Nanobody design against the ribosomal silencing factor RsfS

The target is RsfS from Desulfomonile tiedjei: MAPEKTSKEKAEVFLRSALFKKAVDPVLIRLEKLTSLTDYFLIVSAGSGKQVKAIAEAIMQEAHDLGIPRLSAEGVQQGSWALLDYGDVIVHVFQKAVREFYDLEGLWAEAPREEFSRDLKEEIEAGANSPEEEDDWD

The starting nanobody, numbered sequentially along its chain: QVQLVETGGGLVQPGGSLKLSCAASGSIFSLLAMGWYRQAPGKQRELVATMRSDGLIYSEDSVKGRFTISRDNAKNTVYLQMNSLKPEDTAVYYCNALYIDPRIEHYWGQGTQVTVSS

In silico complex, binder last:
């Protein structure tokens, strides 16, 4: 029996899975002092509906392998906005235009943004600094 | 607590028009958006058009220029005017209300059938 992960640790596990599937623009919003319903929103973007689905499925598989229970999943197959509710962490995987439209970040503008752990910040920056795919279509 | 009632579906010939209506009852506090999804036979439910409570509109490209979403704030009613209908628009159309506080909850109507056939 492994010790339970903290809410921030869960969010970072989810982000690592999302980054493996090339999610971008991660934001972690801390809500614990503003509401009792959840502790964090993890928000990431994808470039397509297929990528939204792939990111969401990667997160769900990793959570399952680690024994992290899920309360609900919505929108995964449709691919505009996948919502994965893990209780203390709610994960939002958006297509970019849909993220801008709903603007959850604006709705929670007063909530602090949580800094990611140092090693994860380095992974985020390494992904952002990677060359665009060099395998252009021939 | 939120109940959504759709009306306005039916059978129409290609090129025709329909106007769908969805009245919301119950609390509208924390309502983020109301809109329309559709589900064609054998397909996943897809977003058609939605309107944020502040009036901002999002529509899928396949319906832009043909479908118009609007809202009557006094009646808590959202409308979908559908013009230039094509057989591809045949689906069950569902009203959706999206709430956030901070849990995100979708409420759905029962659906109204739209059939476009010659």
């Amino acid at each position: 029996m492994a010790p339970e992960k903290t809410s921030k640790e869960k969010a970072e596990v989810f982000l690592r899975s999302a980054l493996f599937k090339k999610a971008v623009d991660p934001v972690l919003i801390r809500l614990e002092k503003l509401t009792s319903l959840t502790d964090y929103f993890l928000i990431v973007s994808a470039g397509s509906g297929k990528q939204v689905k792939a990111i969401a499925e990667a997160i769900m598989q990793e959570a399952h392998d680690l024994g992290i229970p899920r309360l609900s999943a919505e929108g995964v197959q449709q691919g505009s906005w996948a919502l994965l509710d893990y209780g203390d962490v709610i994960v939002h995987v958006f297509q970019k235009a849909v993220r801008e439209f709903y603007d959850l970040e604006g709705l929670w503008a007063e909530a602090p943004r949580e800094e990611f752990s140092r090693d994860l910040k380095e992974e985020i920056e390494a992904g952002a600094n990677s060359p665009e795919e060099e395998d252009d279509w021939d | 607590q939120v109940q959504l009632v759709e009306t306005g579906g039916g059978l129409v010939q290609p090129g025709g028009s329909l106007k769908l209506s969805c009245a919301a009852s119950g609390s509208i506090f924390s309502l983020l958006a109301m809109g329309w999804y559709r589900q064609a036979p054998g397909k996943q439910r897809e977003l058609v058009a939605t309107m944020r409570s502040d009036g901002l509109i999002y529509s899928e490209d396949s319906v832009k220029g043909r479908f118009t979403i609007s809202r009557d704030n006094a009646k808590n009613t959202v409308y979908l005017q559908m013009n230039s209908l094509k057989p591809e628009d045949t689906a069950v159309y569902y009203c959706n209300a999206l709430y956030i506080d901070p849990r995100i909850e979708h409420y759905w109507g029962q659906g109204t059938q739209v059939t476009v056939s010659s």

All structures and binding outcomes here are computed predictions, not measurements.

1. Q: What happens when the binder's CDR2 changes Leu56 to Trp and Tyr58 to Lys?
A: Predicted binding is much weaker than for the starting design, which remains the current lead. Both original side chains rest against the target's helical Phe101. The candidate has no reliable modelled position, so its contacts are unknown, but added bulk and charge may disturb that nonpolar patch.

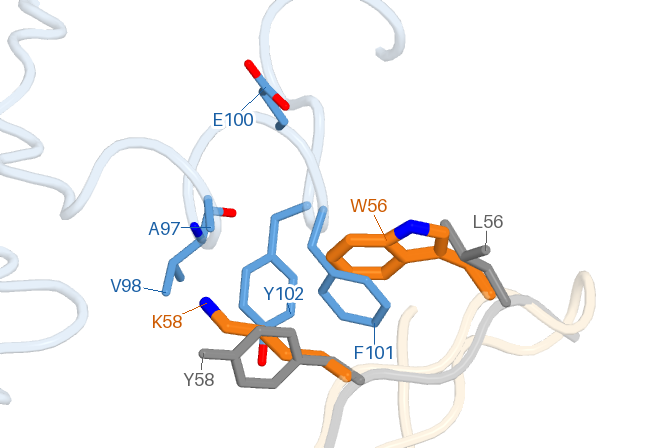
Leu56 to Trp and Tyr58 to Lys, overlaid on the earlier pose near Phe101, with old side chains gray, new ones orange and target residues blue. Only one of the repeated predictions is pictured each time, with dashes for its possible hydrogen bonds; the description keeps to bonds found in a majority of the models.

2. Q: How does the binder fare with Tyr58 to Phe and, in CDR3, Leu98 to Tyr?
A: Predicted binding is sharply reduced, and the pair is dropped. Leu98 lies against the target's Trp81 and Tyr102, where a larger ring might not fit. With no dependable model, the loss of Tyr58's hydroxyl cannot be excluded as a cause.

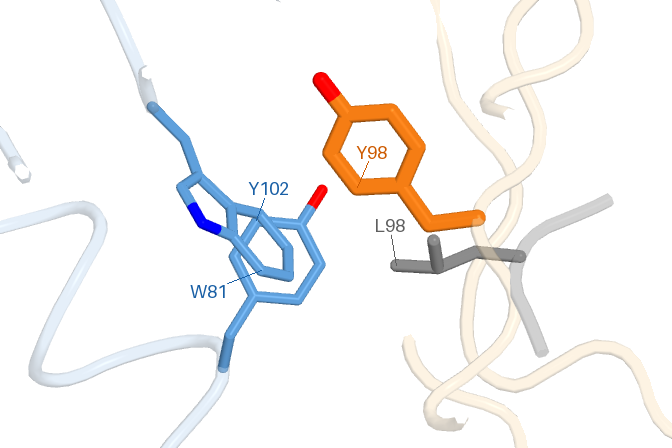
Leu98 to Tyr beside target Trp81 and Tyr102.

3. Q: What about Tyr99 to Leu, Asp101 to Arg and Pro102 to Val in CDR3?
A: The set is predicted to be harmful and is discarded. Binder Pro102 nestles among the target's Thr35, Leu37, Phe41 and Trp108, while Asp101 grazes Leu37 and Tyr99 has no consistent partner. The candidate's placement is uncertain, so contacts cannot explain the loss.

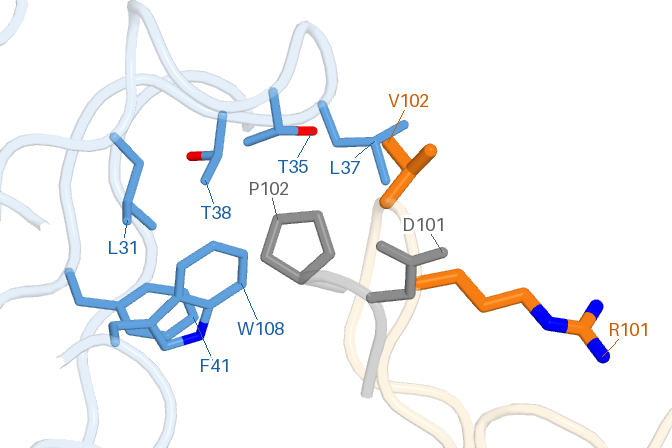
Pro102 to Val and Asp101 to Arg, overlaid on the earlier pose near target Leu37 and Trp108.

4. Q: What follows from Leu32 to Val in CDR1, with Leu56 to Thr, Ile57 to Leu and Tyr58 to Asn?
A: Predicted binding falls steeply, so the current lead stands. Binder Leu32 touches the target's Tyr102 and Leu107, and the other three adjoin Phe101, Ile57 only marginally. No clear arrangement emerges, though smaller side chains may leave these hydrophobic residues poorly covered.

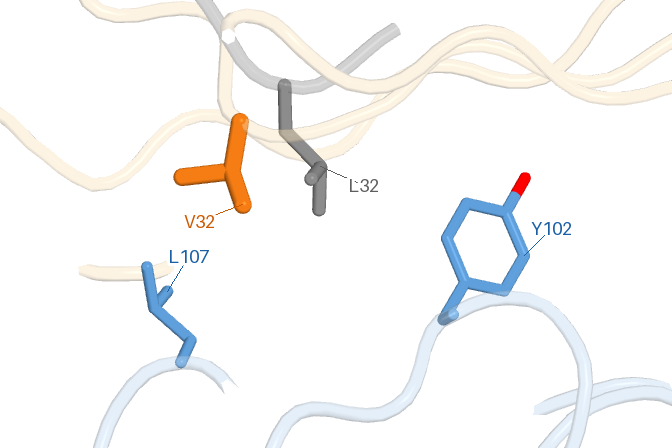
Leu32 to Val near target Tyr102 and Leu107.

5. Q: How do Leu32 to Ala, Leu98 to Tyr, Pro102 to Ile and Arg103 to Trp perform?
A: They are predicted to be very harmful and are not kept. Binder Arg103 forms a salt bridge with the target's Asp85, which neutral tryptophan cannot reproduce. Three packing positions also change, and without a trustworthy complex the blame cannot be divided.

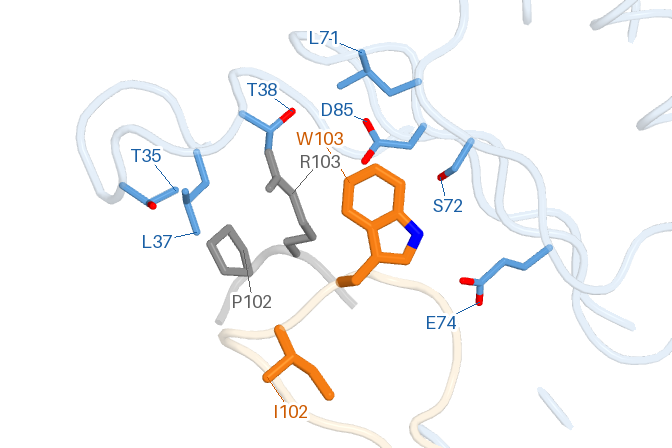
Pro102 to Ile and Arg103 to Trp, overlaid on the earlier pose near target Leu37 and Asp85.

6. Q: What is the effect of Pro102 to Val, Ile104 to Val and His106 to Leu?
A: Predicted binding is reduced, leaving the current lead in place. Binder Ile104 meets the target's strand residues Trp81, Leu83 and His92, while His106 only brushes Glu74. A shorter side chain at 104 may fall short of the strands, although the model is too uncertain to show it.

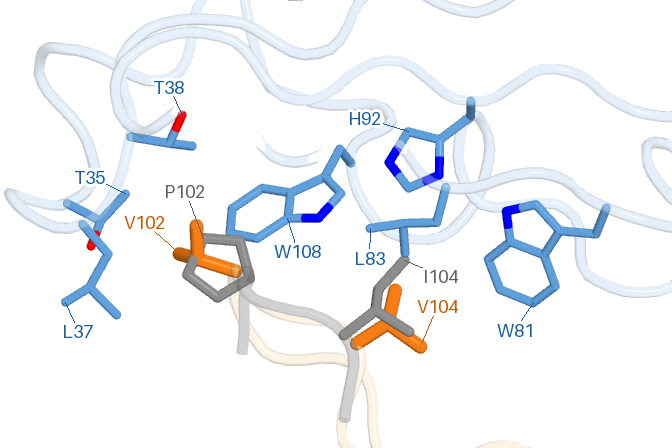
Pro102 to Val and Ile104 to Val near target Leu37, Trp81 and Leu83.

7. Q: And Thr50 to Ile, Leu56 to Thr, Tyr58 to Gln and Leu98 to Ser?
A: This candidate is set aside, with far weaker predicted binding. The first three binder positions surround target Phe101, and Leu98 meets Trp81 and Tyr102. New contacts are unresolved, but the polar replacements plausibly offer those rings too little nonpolar surface.

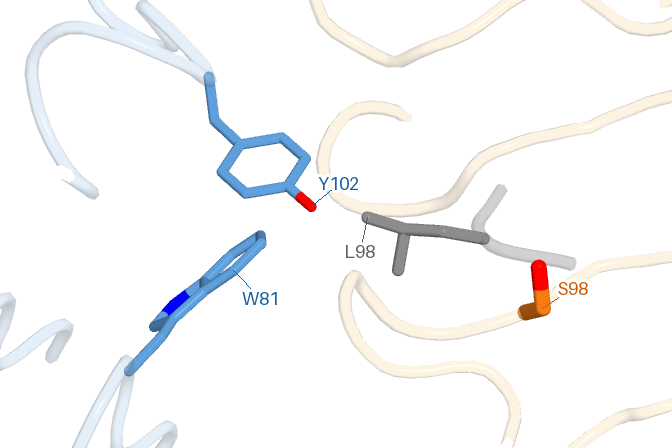
Leu98 to Ser beside target Trp81 and Tyr102.

8. Q: What comes of Leu32 to Ile, Arg52 to Lys, Leu56 to Phe and Tyr58 to Lys?
A: Predicted binding is greatly reduced, and nothing carries forward. Binder Arg52 both leans on target Phe101 and hydrogen bonds to its backbone. Lysine keeps the charge but lacks the flat guanidinium group, one possible cause in a candidate that cannot be reliably positioned.

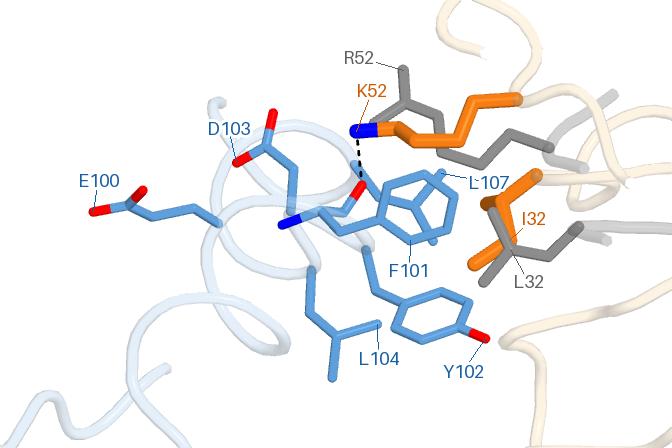
Arg52 to Lys and Leu32 to Ile near target Phe101, Tyr102 and Leu107.

9. Q: How does the binder respond to Thr50 to Val, Leu98 to Ala and His106 to Leu?
A: Predicted binding is weaker, so the current lead holds. Valine resembles Thr50 in shape beside target Phe101, whereas alanine removes most of the side chain touching Trp81 and Tyr102. A gap there is plausible, though no firm model confirms it.

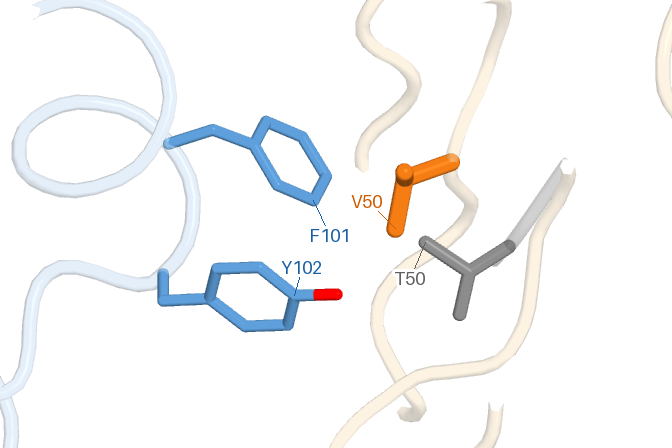
Thr50 to Val beside target Phe101 and Tyr102.

10. Q: What do Tyr58 to Trp, Pro102 to Thr, Arg103 to Lys and His106 to Lys do?
A: Together they are predicted to be strongly harmful and are abandoned. Threonine brings a hydroxyl to a largely hydrophobic target patch, and Lys103 may pair less well with target Asp85. Both ideas are inferences, since the candidate finds no convincing placement.

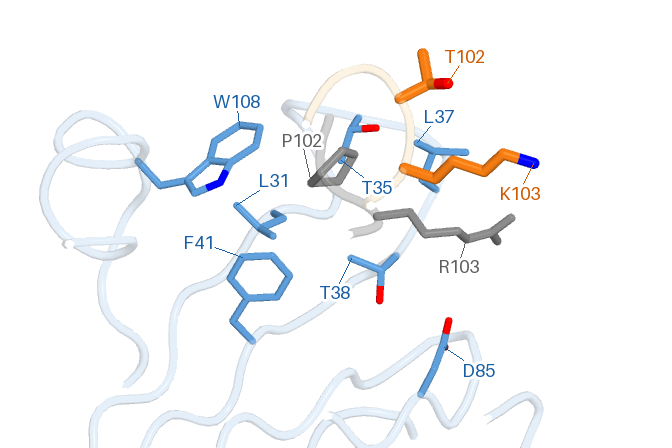
Pro102 to Thr and Arg103 to Lys, overlaid on the earlier pose near target Leu37 and Asp85.

11. Q: What about Arg52 to Gly, Ile100 to Leu and Pro102 to Ala?
A: Much weaker predicted binding rules this candidate out. Binder Ile100 contacts the target's Phe41 and Leu107, and leucine keeps its size. Glycine, however, deletes the side chain that grips target Phe101, a likely cost that the uncertain model cannot verify.

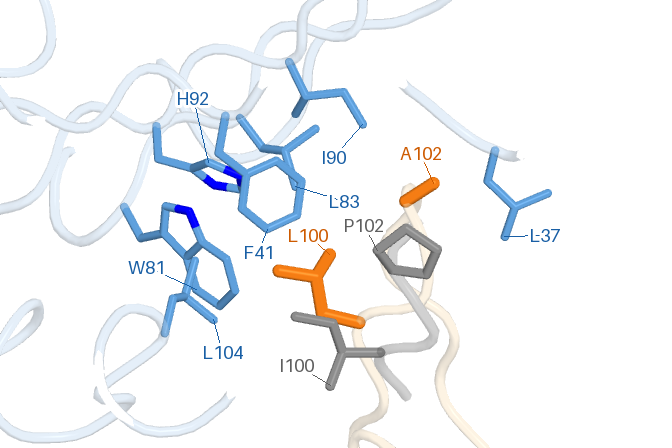
Pro102 to Ala and Ile100 to Leu near target Leu37, Phe41 and Leu83.

12. Q: How do Leu98 to Asn, Arg103 to Trp and Ile104 to Leu fare?
A: Predicted binding is reduced, and the starting design is still the current lead. The new contacts cannot be established, but the binder gives up the charge facing target Asp85 and a hydrophobic partner for Trp81 and Tyr102. Either could matter.

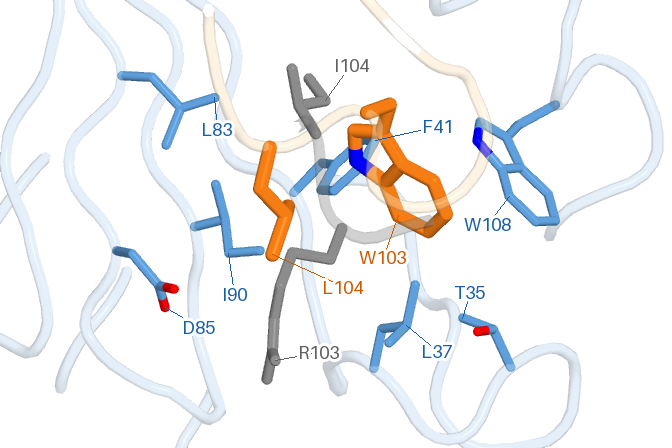
Ile104 to Leu and Arg103 to Trp near target Leu83 and Asp85.

13. Q: What results from Leu32 to Ile, Thr50 to Val and Ile100 to Asn?
A: Predicted binding is improved, making this the current lead. Ile32 keeps target Leu107 but leaves Tyr102, which Val50 now touches along with Phe101. Asn100 gives up target Phe41 and Leu107 and just skims Trp108. Elsewhere, binder Tyr37, Tyr58 and Ile104 gain target Gln78, Ala97 and Phe41, respectively. Valine's extra methyl may suit the aromatic rings, but no substitution is tested alone.

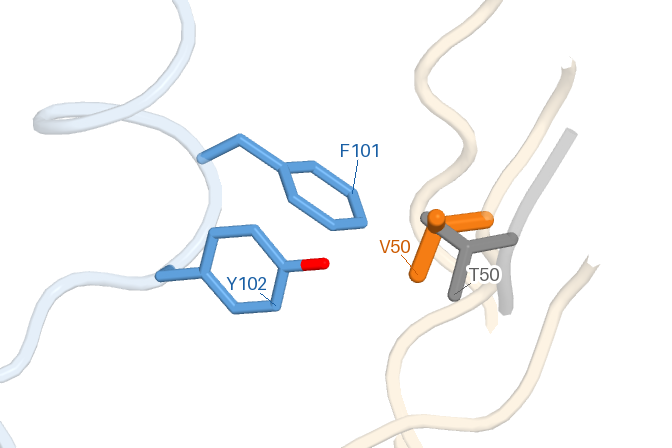
Thr50 to Val beside target Phe101 and Tyr102.

14. Q: What do Ile28 to Leu, Asp101 to Arg, Pro102 to Val and Ile104 to Met do to that design?
A: Predicted binding is far stronger, and this becomes the current lead. Where Asp101 only grazed target Leu37 and Trp108, Arg101 lies along Leu107 and Trp108, hydrogen bonds to both and forms a salt bridge with Glu110. Val102 retains target Thr35, Leu37 and Trp108. Met104 keeps Trp81 and Leu83, trading Phe41, His92 and Trp108 for target Leu104. Binder Leu28 has no lasting contact, while Tyr37 and His106 lose Gln78 and Trp81. The arginine's network may drive the gain, yet candidate 3 also has Arg101 and Val102, so context evidently matters.

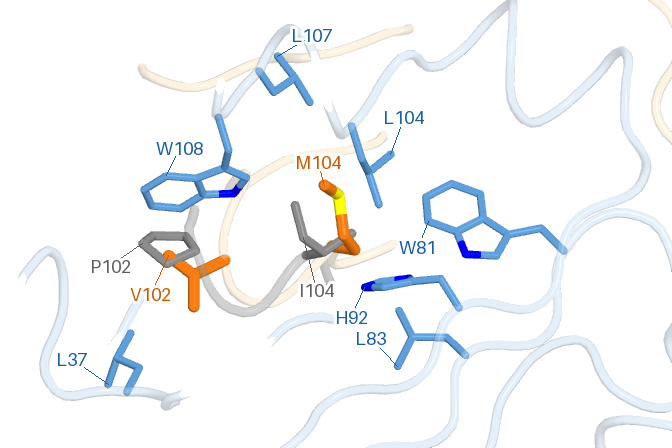
Ile104 to Met and Pro102 to Val near target Leu37, Trp81, Leu83 and Trp108.

15. Q: What happens with Ser30 to Gly and Tyr58 to Trp?
A: The pair is predicted to be helpful and joins the current lead. Binder position 30 makes no regular contact before or after, and Trp58 keeps target Phe101 while losing Ala97. A broader ring may cover Phe101 better, but the contacts alone do not explain the gain, and Trp58 also appears in the weaker candidate 10.

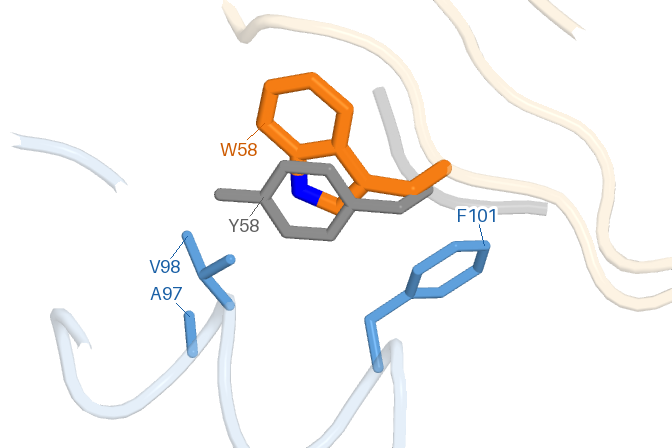
Tyr58 to Trp near target Ala97 and Phe101.

Candidate 15 is the best overall, with a confidently modelled interface and much stronger predicted binding than the start: QVQLVETGGGLVQPGGSLKLSCAASGSLFGLIAMGWYRQAPGKQRELVAVMRSDGLIWSEDSVKGRFTISRDNAKNTVYLQMNSLKPEDTAVYYCNALYNRVRMEHYWGQGTQVTVSS

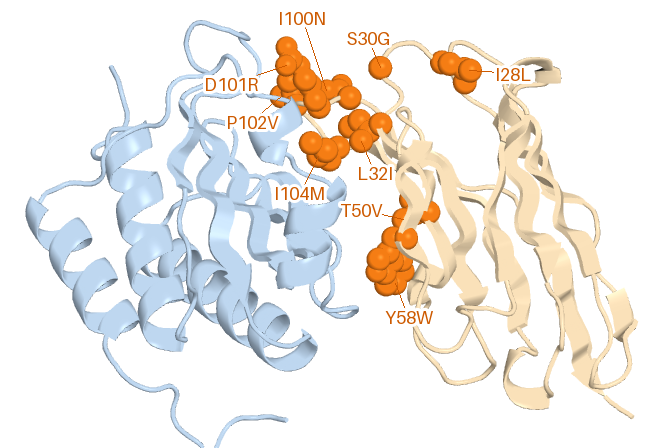
The final complex, with the target pale blue, the binder pale orange and substituted side chains as orange spheres.

The predictions favor hydrophobic packing supported by arginines. Binder Val50, Leu56 and Trp58 surround target Phe101, while Arg52 bonds to its backbone. Leu98 and Met104 give nonpolar cover to target Trp81, also reaching Tyr102 and Leu83, respectively. Compact hydrophobic side chains suit binder positions 32, against target Leu107, and 102, against Thr35, Leu37 and Trp108. Binder Arg101 and Arg103 pair with the acidic Glu110 and Asp85, and framework Gln44 touches target Gln77.

The predictions argue against replacing binder Arg52, Leu56, Leu98 or Arg103, or putting lysine, asparagine or glutamine at 58. Every candidate that does so has weaker predicted binding, though always alongside other changes, so these cautions are provisional.